Designing a minibinder against a transglutaminase domain-containing protein

How can a small helical protein cover a surface that mixes leucines, a tryptophan and a proline with charged and polar side chains? Burying hydrocarbon is generally favorable, while stripping water from a polar group carries a cost. This mostly helical site belongs to a transglutaminase domain-containing protein from Gammaproteobacteria.

Target sequence: MSVWHDALENGLLPLEETGLYCDGMTYVISHLLRKADIPHRCYMGYVKDEKRGDLVAPHCWVEPEGDGDWIVDLRLRTWLGDDDEVPHAVFQLAGWSRFTYRG

Starting binder, 92 residues: NSSDFFRRLFQLALNVIELLVDNFDDETKEKFIKHFVKFLKAFLKYFKRHKGGGSSIHIEISESQMKIIRYFLRNPGELRELFREFLEVMSN

Modelled complex:
Amino acid sequence: MSVWHDALENGLLPLEETGLYCDGMTYVISHLLRKADIPHRCYMGYVKDEKRGDLVAPHCWVEPEGDGDWIVDLRLRTWLGDDDEVPHAVFQLAGWSRFTYRG
Amino acid sequence: NSSDFFRRLFQLALNVIELLVDNFDDETKEKFIKHFVKFLKAFLKYFKRHKGGGSSIHIEISESQMKIIRYFLRNPGELRELFREFLEVMSN
């Protein structure tokens, strides 16, 4: 985790205390990033758990622009369980080969 | 400029605080404080590494955000100490 991405994660984590679903969460995160002039893209699509064969659809998430295939997703564990093996918050997708994000 | 990217993250954190503060109970506020402490530690680590660059960083803080900051500074603990260090680093 880079220092910048660790800070991004900790800045956004308070939002997990809201009751927003992935679409509302993505909207709010995007609004806050834009207000802070942080470039990003929002995606809607699906996430596949390649180990269990489970499909989470529809699903929404945010990708900050820049190197490293970073994902911001505070709501995947809502569907797949509160489990350390499920990615959460700010992470590099390359470190999570079990999961496929398609948007 | 990488210092500008960290200024944007500090502004993001303040925007999140401003959005959420009126809707938090005391338990939720404690969870938020833990996250913000981790944010400040990462922020200070970056600035200590790059302070020798000679650049000043300007952060625009609204009156509502300043009210929130004053609230945290009045409460003893790790957050207050980190804020004091932050202010020392930001002052020339």

All structures and binding effects here come from computation, not experiment. Each step changes the baseline, meaning the best binder so far.

1. In the binder, Leu19 on helix 1 touches target Leu32, and Phe32 on helix 2 touches target Pro14. Is Leu19Phe/Phe32Lys predicted to be better, worse or tied? Better, and both changes are kept. Phe19 reaches target Leu15 and Val28 as well as Leu32, while Lys32 only grazes Pro14. The ring's wider hydrophobic coverage is a plausible reason, though neither change is tested alone.

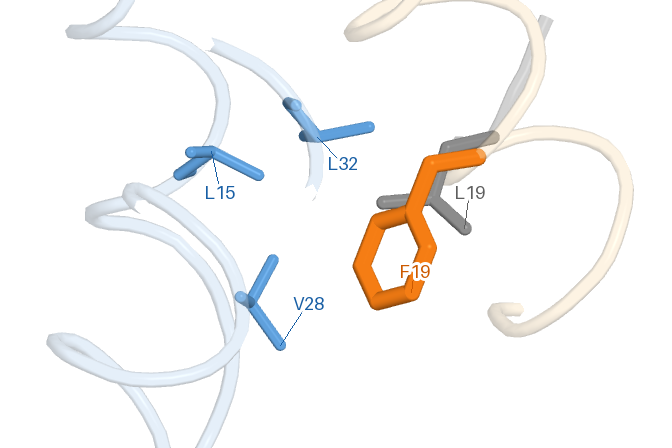
Leu19Phe beside target Leu15, Val28 and Leu32, with the old side chain gray, the new one orange and target residues blue. Throughout, dashed lines are the polar contacts of just the one model drawn; the discussion ignores those that don't recur across predictions.

2. Binder Ala42, on helix 2, now has no lasting contact with the target. Is Ala42Ile expected to enhance or reduce affinity? It is expected to enhance it, and joins the baseline. Ile42 meets target Asp6, Ala7 and Asn10, and binder Ile17 gains contact with target Pro14. The branched side chain probably fills a gap that alanine leaves open.

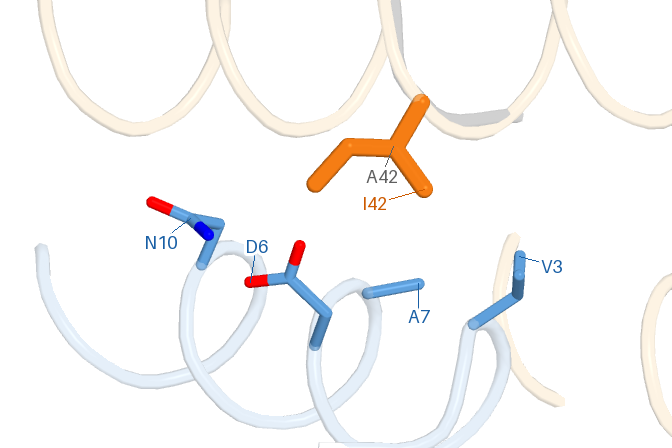
Ala42Ile with target Val3, Asp6, Ala7 and Asn10.

3. Binder Leu9 rests against target Trp4 and Leu8, Lys38 against target Asn10, and Ile42 against target Asp6, Ala7 and Asn10. Should you expect Leu9His/Lys38Gln/Ile42Leu to boost binding? No, expect a steep decline, so the baseline stands. The binder cannot be placed reliably, leaving its contacts unknown. Polar histidine may suit leucine's oily surroundings poorly, but any of the three changes could contribute.

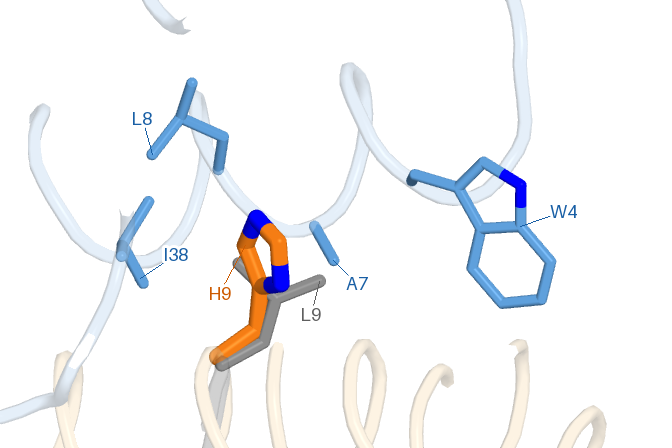
Leu9His with target Trp4, Ala7, Leu8 and Ile38.

4. On binder helix 1, Leu9 contacts target Trp4 and Leu8, and Ala13 just brushes target Gly11. Does Leu9Arg/Ala13Asp send predicted binding up, down or leave it flat? Sharply down, and the pair is dropped. Again no trustworthy bound arrangement emerges. Burying charges against this largely nonpolar patch is probably costly, although their separate effects are unknown.

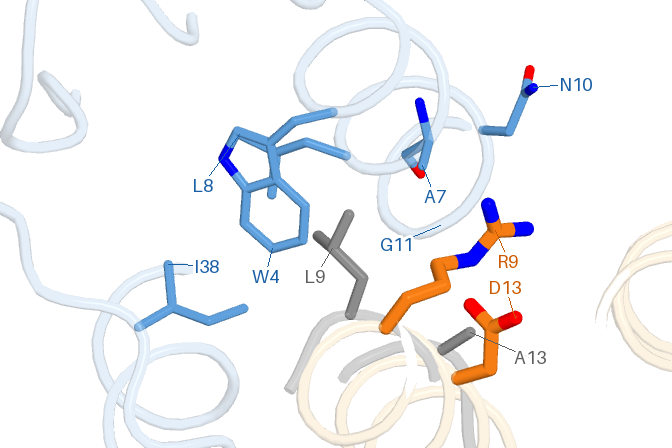
Leu9Arg/Ala13Asp with target Trp4, Ala7, Leu8, Asn10, Gly11 and Ile38.

5. Binder Lys32 now lies against target Pro14. Is Lys32Asn predicted to bind more strongly? No, it appears comparable, and lysine stays. Asn32 keeps that contact and hydrogen bonds to the backbone of target Pro14 and Glu17. The new bonds may only repay the cost of displacing water.

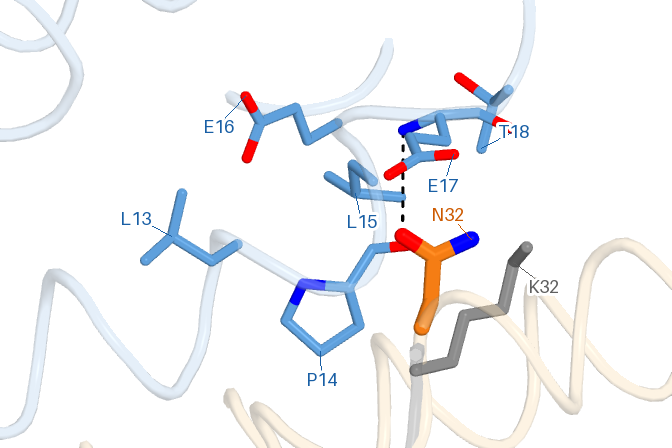
Lys32Asn with target Leu13, Pro14, Leu15, Glu16, Glu17 and Thr18.

6. On binder helix 2, Lys38 touches target Asn10, and Phe39 covers target Ala7, Asn10 and Gly11. Is modelled binding for Lys38Glu/Phe39Met better, worse or tied? Worse, so neither change is kept. Both new side chains only skim those partners, and binder Phe5 loses its backbone hydrogen bond to target Trp4. Removing the flat ring may loosen the fit, though the charge reversal could also matter.

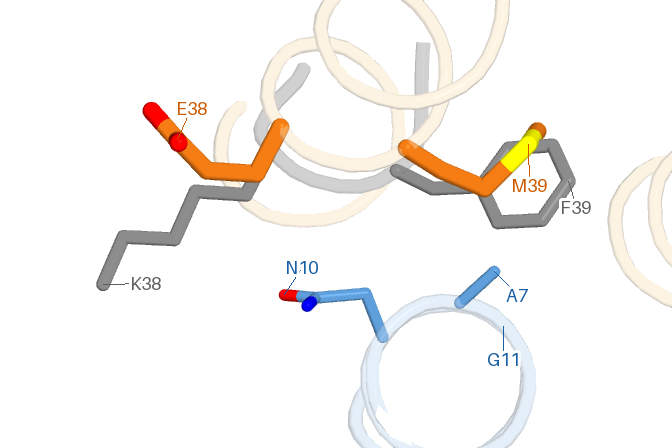
Lys38Glu/Phe39Met with target Ala7, Asn10 and Gly11.

7. Binder Phe5, early in helix 1, leans on target Trp4 and makes a backbone hydrogen bond to it. Is Phe5Arg expected to enhance or reduce affinity? Enhancement is expected, and Arg5 is carried forward. Both interactions persist, and binder Leu9 gains contact with target Ala7. The contacts explain little, but arginine may lie against the tryptophan while keeping its charge in water.

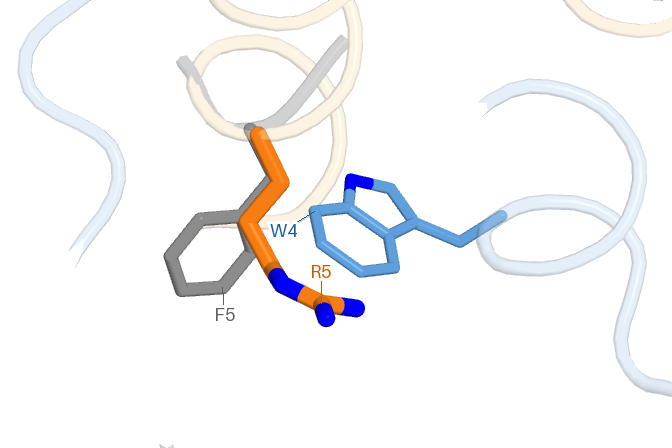
Phe5Arg with target Trp4.

8. Binder Phe6 contacts target Val3 and Trp4, while Ile42 now contacts target Asp6 and Ala7. Should you expect a boost from Phe6Leu/Ile42Leu? No, expect a decline, and the baseline holds. Leu6 finds no stable partner, Leu42 retains only Asp6, and a salt bridge between binder Lys31 and target Glu17 disappears. Both changes preserve hydrophobicity, which suggests that shape matters at one or both positions.

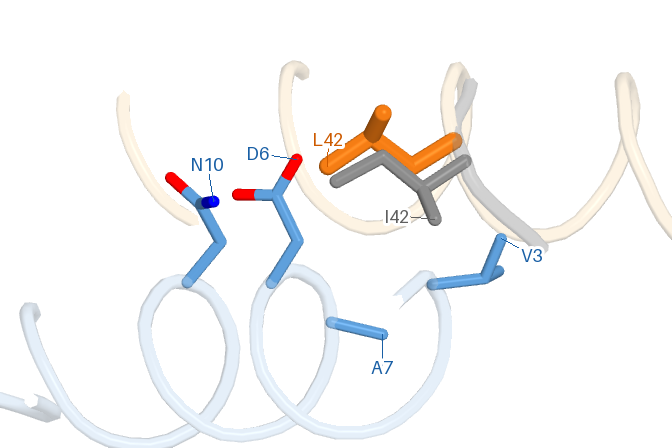
Ile42Leu with target Val3, Asp6, Ala7 and Asn10.

9. Binder Phe43 and Leu44 on helix 2, and Glu88 on helix 4, make no consistent target contact. Is predicted binding up, down or flat with Phe43Met/Leu44Ile/Glu88Ala? Up, and all three enter the baseline. Only Met43 reaches the target, grazing Ala7, but binder Asn15 now touches target Leu32 and hydrogen bonds to its backbone. The helices may settle differently, though no single change can be credited.

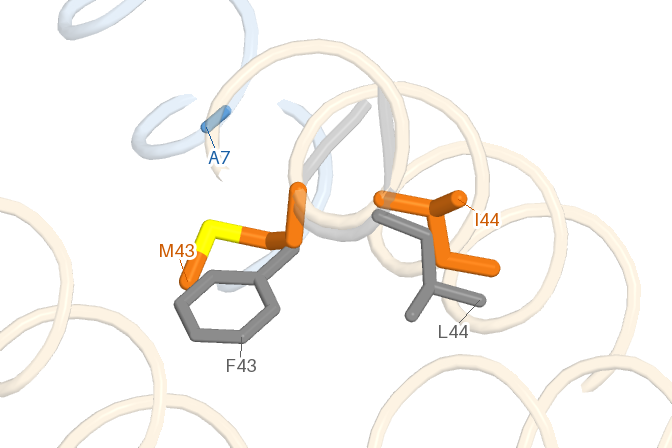
Phe43Met/Leu44Ile with target Ala7.

10. Binder Lys32 still rests on target Pro14. Is Lys32Ile predicted to bind more strongly? No, it appears about equal and is not adopted. Ile32 touches target Pro14 and Glu17, and binder Phe24 also reaches that glutamate. With lysine, asparagine and isoleucine faring alike, this position seems tolerant.

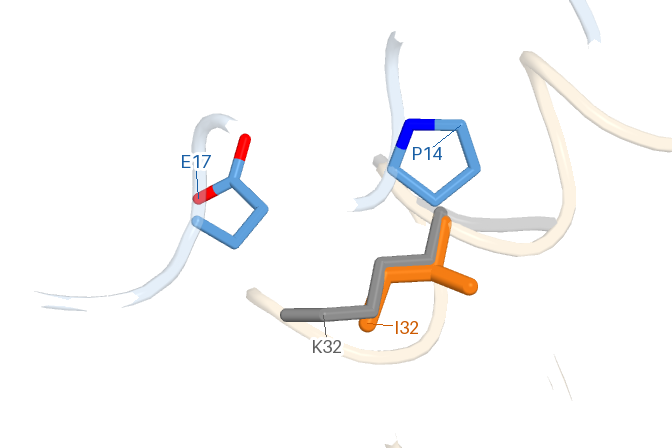
Lys32Ile with target Pro14 and Glu17.

11. Binder Glu30, on helix 2, has no regular partner on the target. Is Glu30Arg predicted to be better, worse or tied? Tied, so glutamate remains. Arg30 does not engage the target either, which is probably why reversing the charge matters so little.

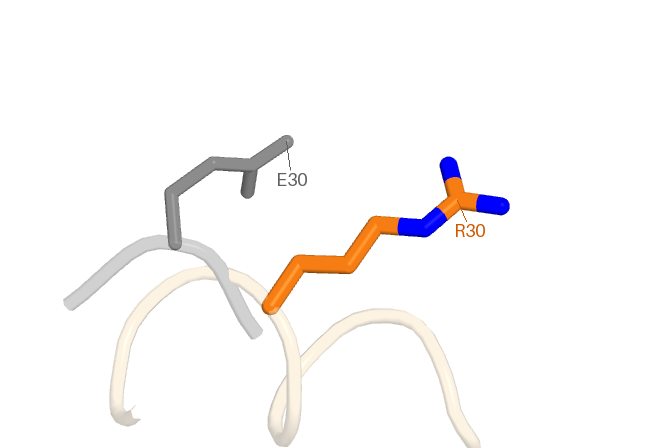
Glu30Arg, with no target residue near enough to draw.

12. Binder Ile42 sits against target Asp6 and Ala7. Is Ile42Phe expected to enhance or reduce affinity? It is expected to reduce it greatly, and isoleucine stays. Phe42 touches target Asp6 and Asn10 but loses Ala7. That modest shift hardly explains so large a drop, though a rigid ring may fit poorly in a space that isoleucine fills better than alanine.

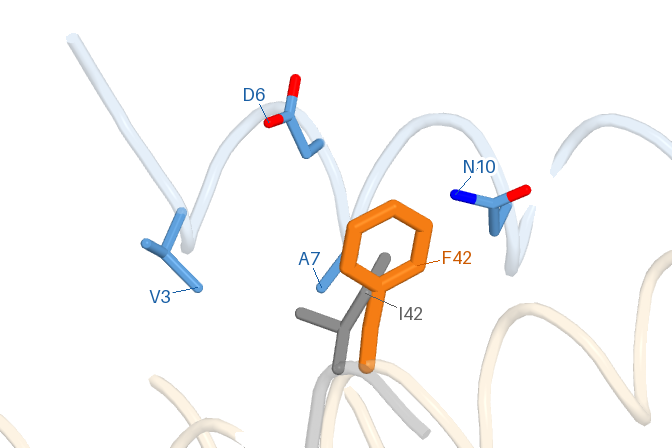
Ile42Phe with target Val3, Asp6, Ala7 and Asn10.

13. Binder Leu9 nestles among target Trp4, Ala7 and Leu8, Lys31 touches target Glu17, and Lys38 touches target Asn10. Should you expect Leu9Phe/Lys31Leu/Lys38Ala to boost binding? No, expect a large decline, and the changes are discarded. Leu31 and Ala38 keep their partners, while Phe9 trades target Ala7 for Ile38. Binder Arg5 and Asn15 lose their hydrogen bonds to the target. The bulkier ring may disturb the fit, but removing the lysines could contribute.

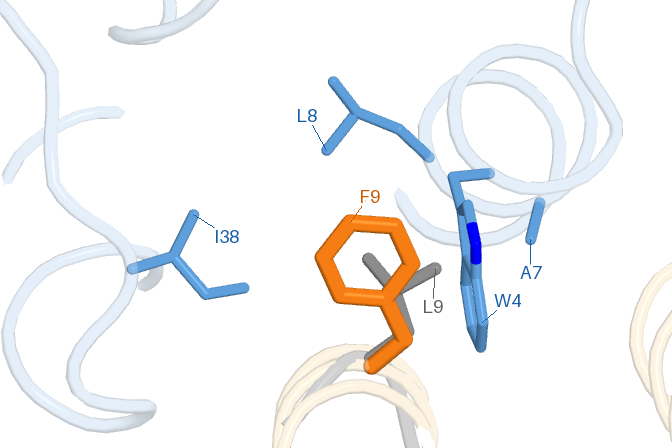
Leu9Phe with target Trp4, Ala7, Leu8 and Ile38.

14. Binder Phe39 spans target Ala7, Asn10 and Gly11. Is predicted binding up, down or flat with Phe39Leu? Down, so phenylalanine is retained. Leu39 reaches only Asn10, and binder Asn15 loses its hold on target Leu32. This lone change suggests that a flat ring covers the small alanine and glycine better than a branched chain does.

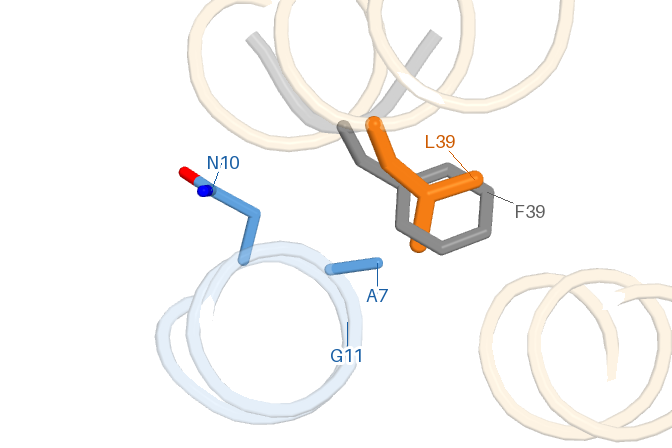
Phe39Leu with target Ala7, Asn10 and Gly11.

15. Binder Arg5 and Phe6 both contact target Trp4, Phe6 also meets target Val3, and Leu87 on helix 4 has no steady target partner. Is Arg5Ile/Phe6Ala/Leu87Ala predicted to bind more strongly? No, it is predicted to bind far more weakly, and the baseline stands. Ile5 and Ala6 still touch Trp4, but the Val3 contact and the hydrogen bonds from binder positions 5 and 15 vanish. Losing the ring may uncover this patch, while Ala87 could weaken the binder's own fold; the three effects cannot be separated.

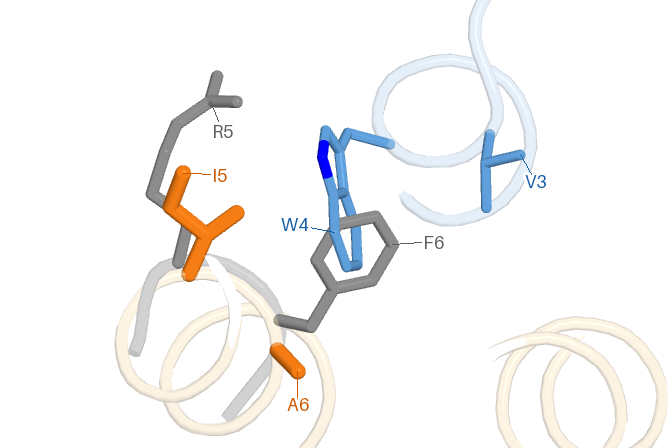
Arg5Ile/Phe6Ala with target Val3 and Trp4.

16. Binder Phe6 lies on target Val3 and Trp4, and Phe39 on target Ala7, Asn10 and Gly11. Is Phe6Val/Phe39Trp predicted to be better, worse or tied? Much worse, and neither change is kept. Val6 loses steady contact, Trp39 holds only Asn10, and binder Arg5 loses its backbone hydrogen bond. Valine may be too short, tryptophan too large, or both.

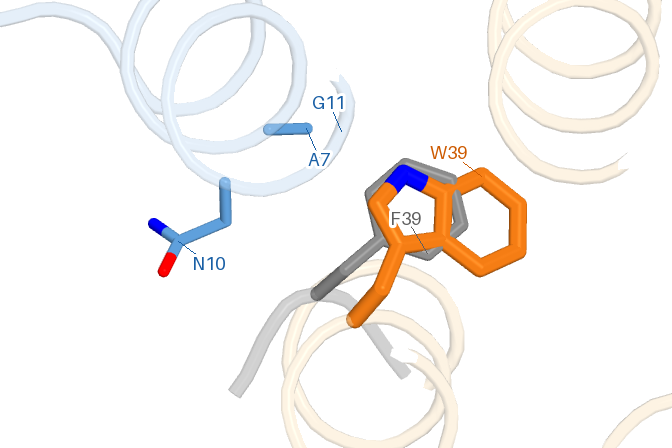
Phe39Trp with target Ala7, Asn10 and Gly11.

The best design overall comes from step 9 and carries Phe5Arg/Leu19Phe/Phe32Lys/Ala42Ile/Phe43Met/Leu44Ile/Glu88Ala. It is predicted to bind far better than the start, and its interface is modelled with confidence.

Final sequence: NSSDRFRRLFQLALNVIEFLVDNFDDETKEKKIKHFVKFLKIMIKYFKRHKGGGSSIHIEISESQMKIIRYFLRNPGELRELFREFLAVMSN

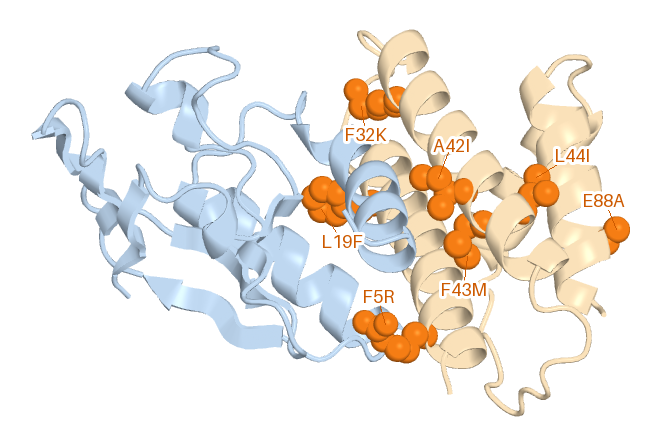
The whole final complex, with the target pale blue, the binder pale orange and side chains that differ from the start as orange spheres.

The predictions favor a closely fitted hydrophobic face on two binder helices. On helix 1, Phe6 and Leu9 cover the region around target Trp4, while binder Leu12, Val16, Phe19 and Leu20 cover the patch that includes target Pro14, Leu15 and Leu32. On helix 2, they favor phenylalanine at 39 and isoleucine at 42, both against target Ala7. Polar binder residues complete the interface: arginine is preferred to phenylalanine at 5, Asn15 bonds to the backbone of target Leu32, and Glu18 pairs with target Lys35, though these last two are never varied. Binder positions 30 and 32 appear forgiving.

The predictions disfavor leucine at binder position 39 and, strongly, phenylalanine at 42. Less certainly, because the changes come in groups, they disfavor polar, charged or bulkier residues at 9, smaller ones at 6, and methionine or tryptophan at 39. Matching side-chain shape to this surface appears to count for more than simply adding bulk or hydrogen bonds.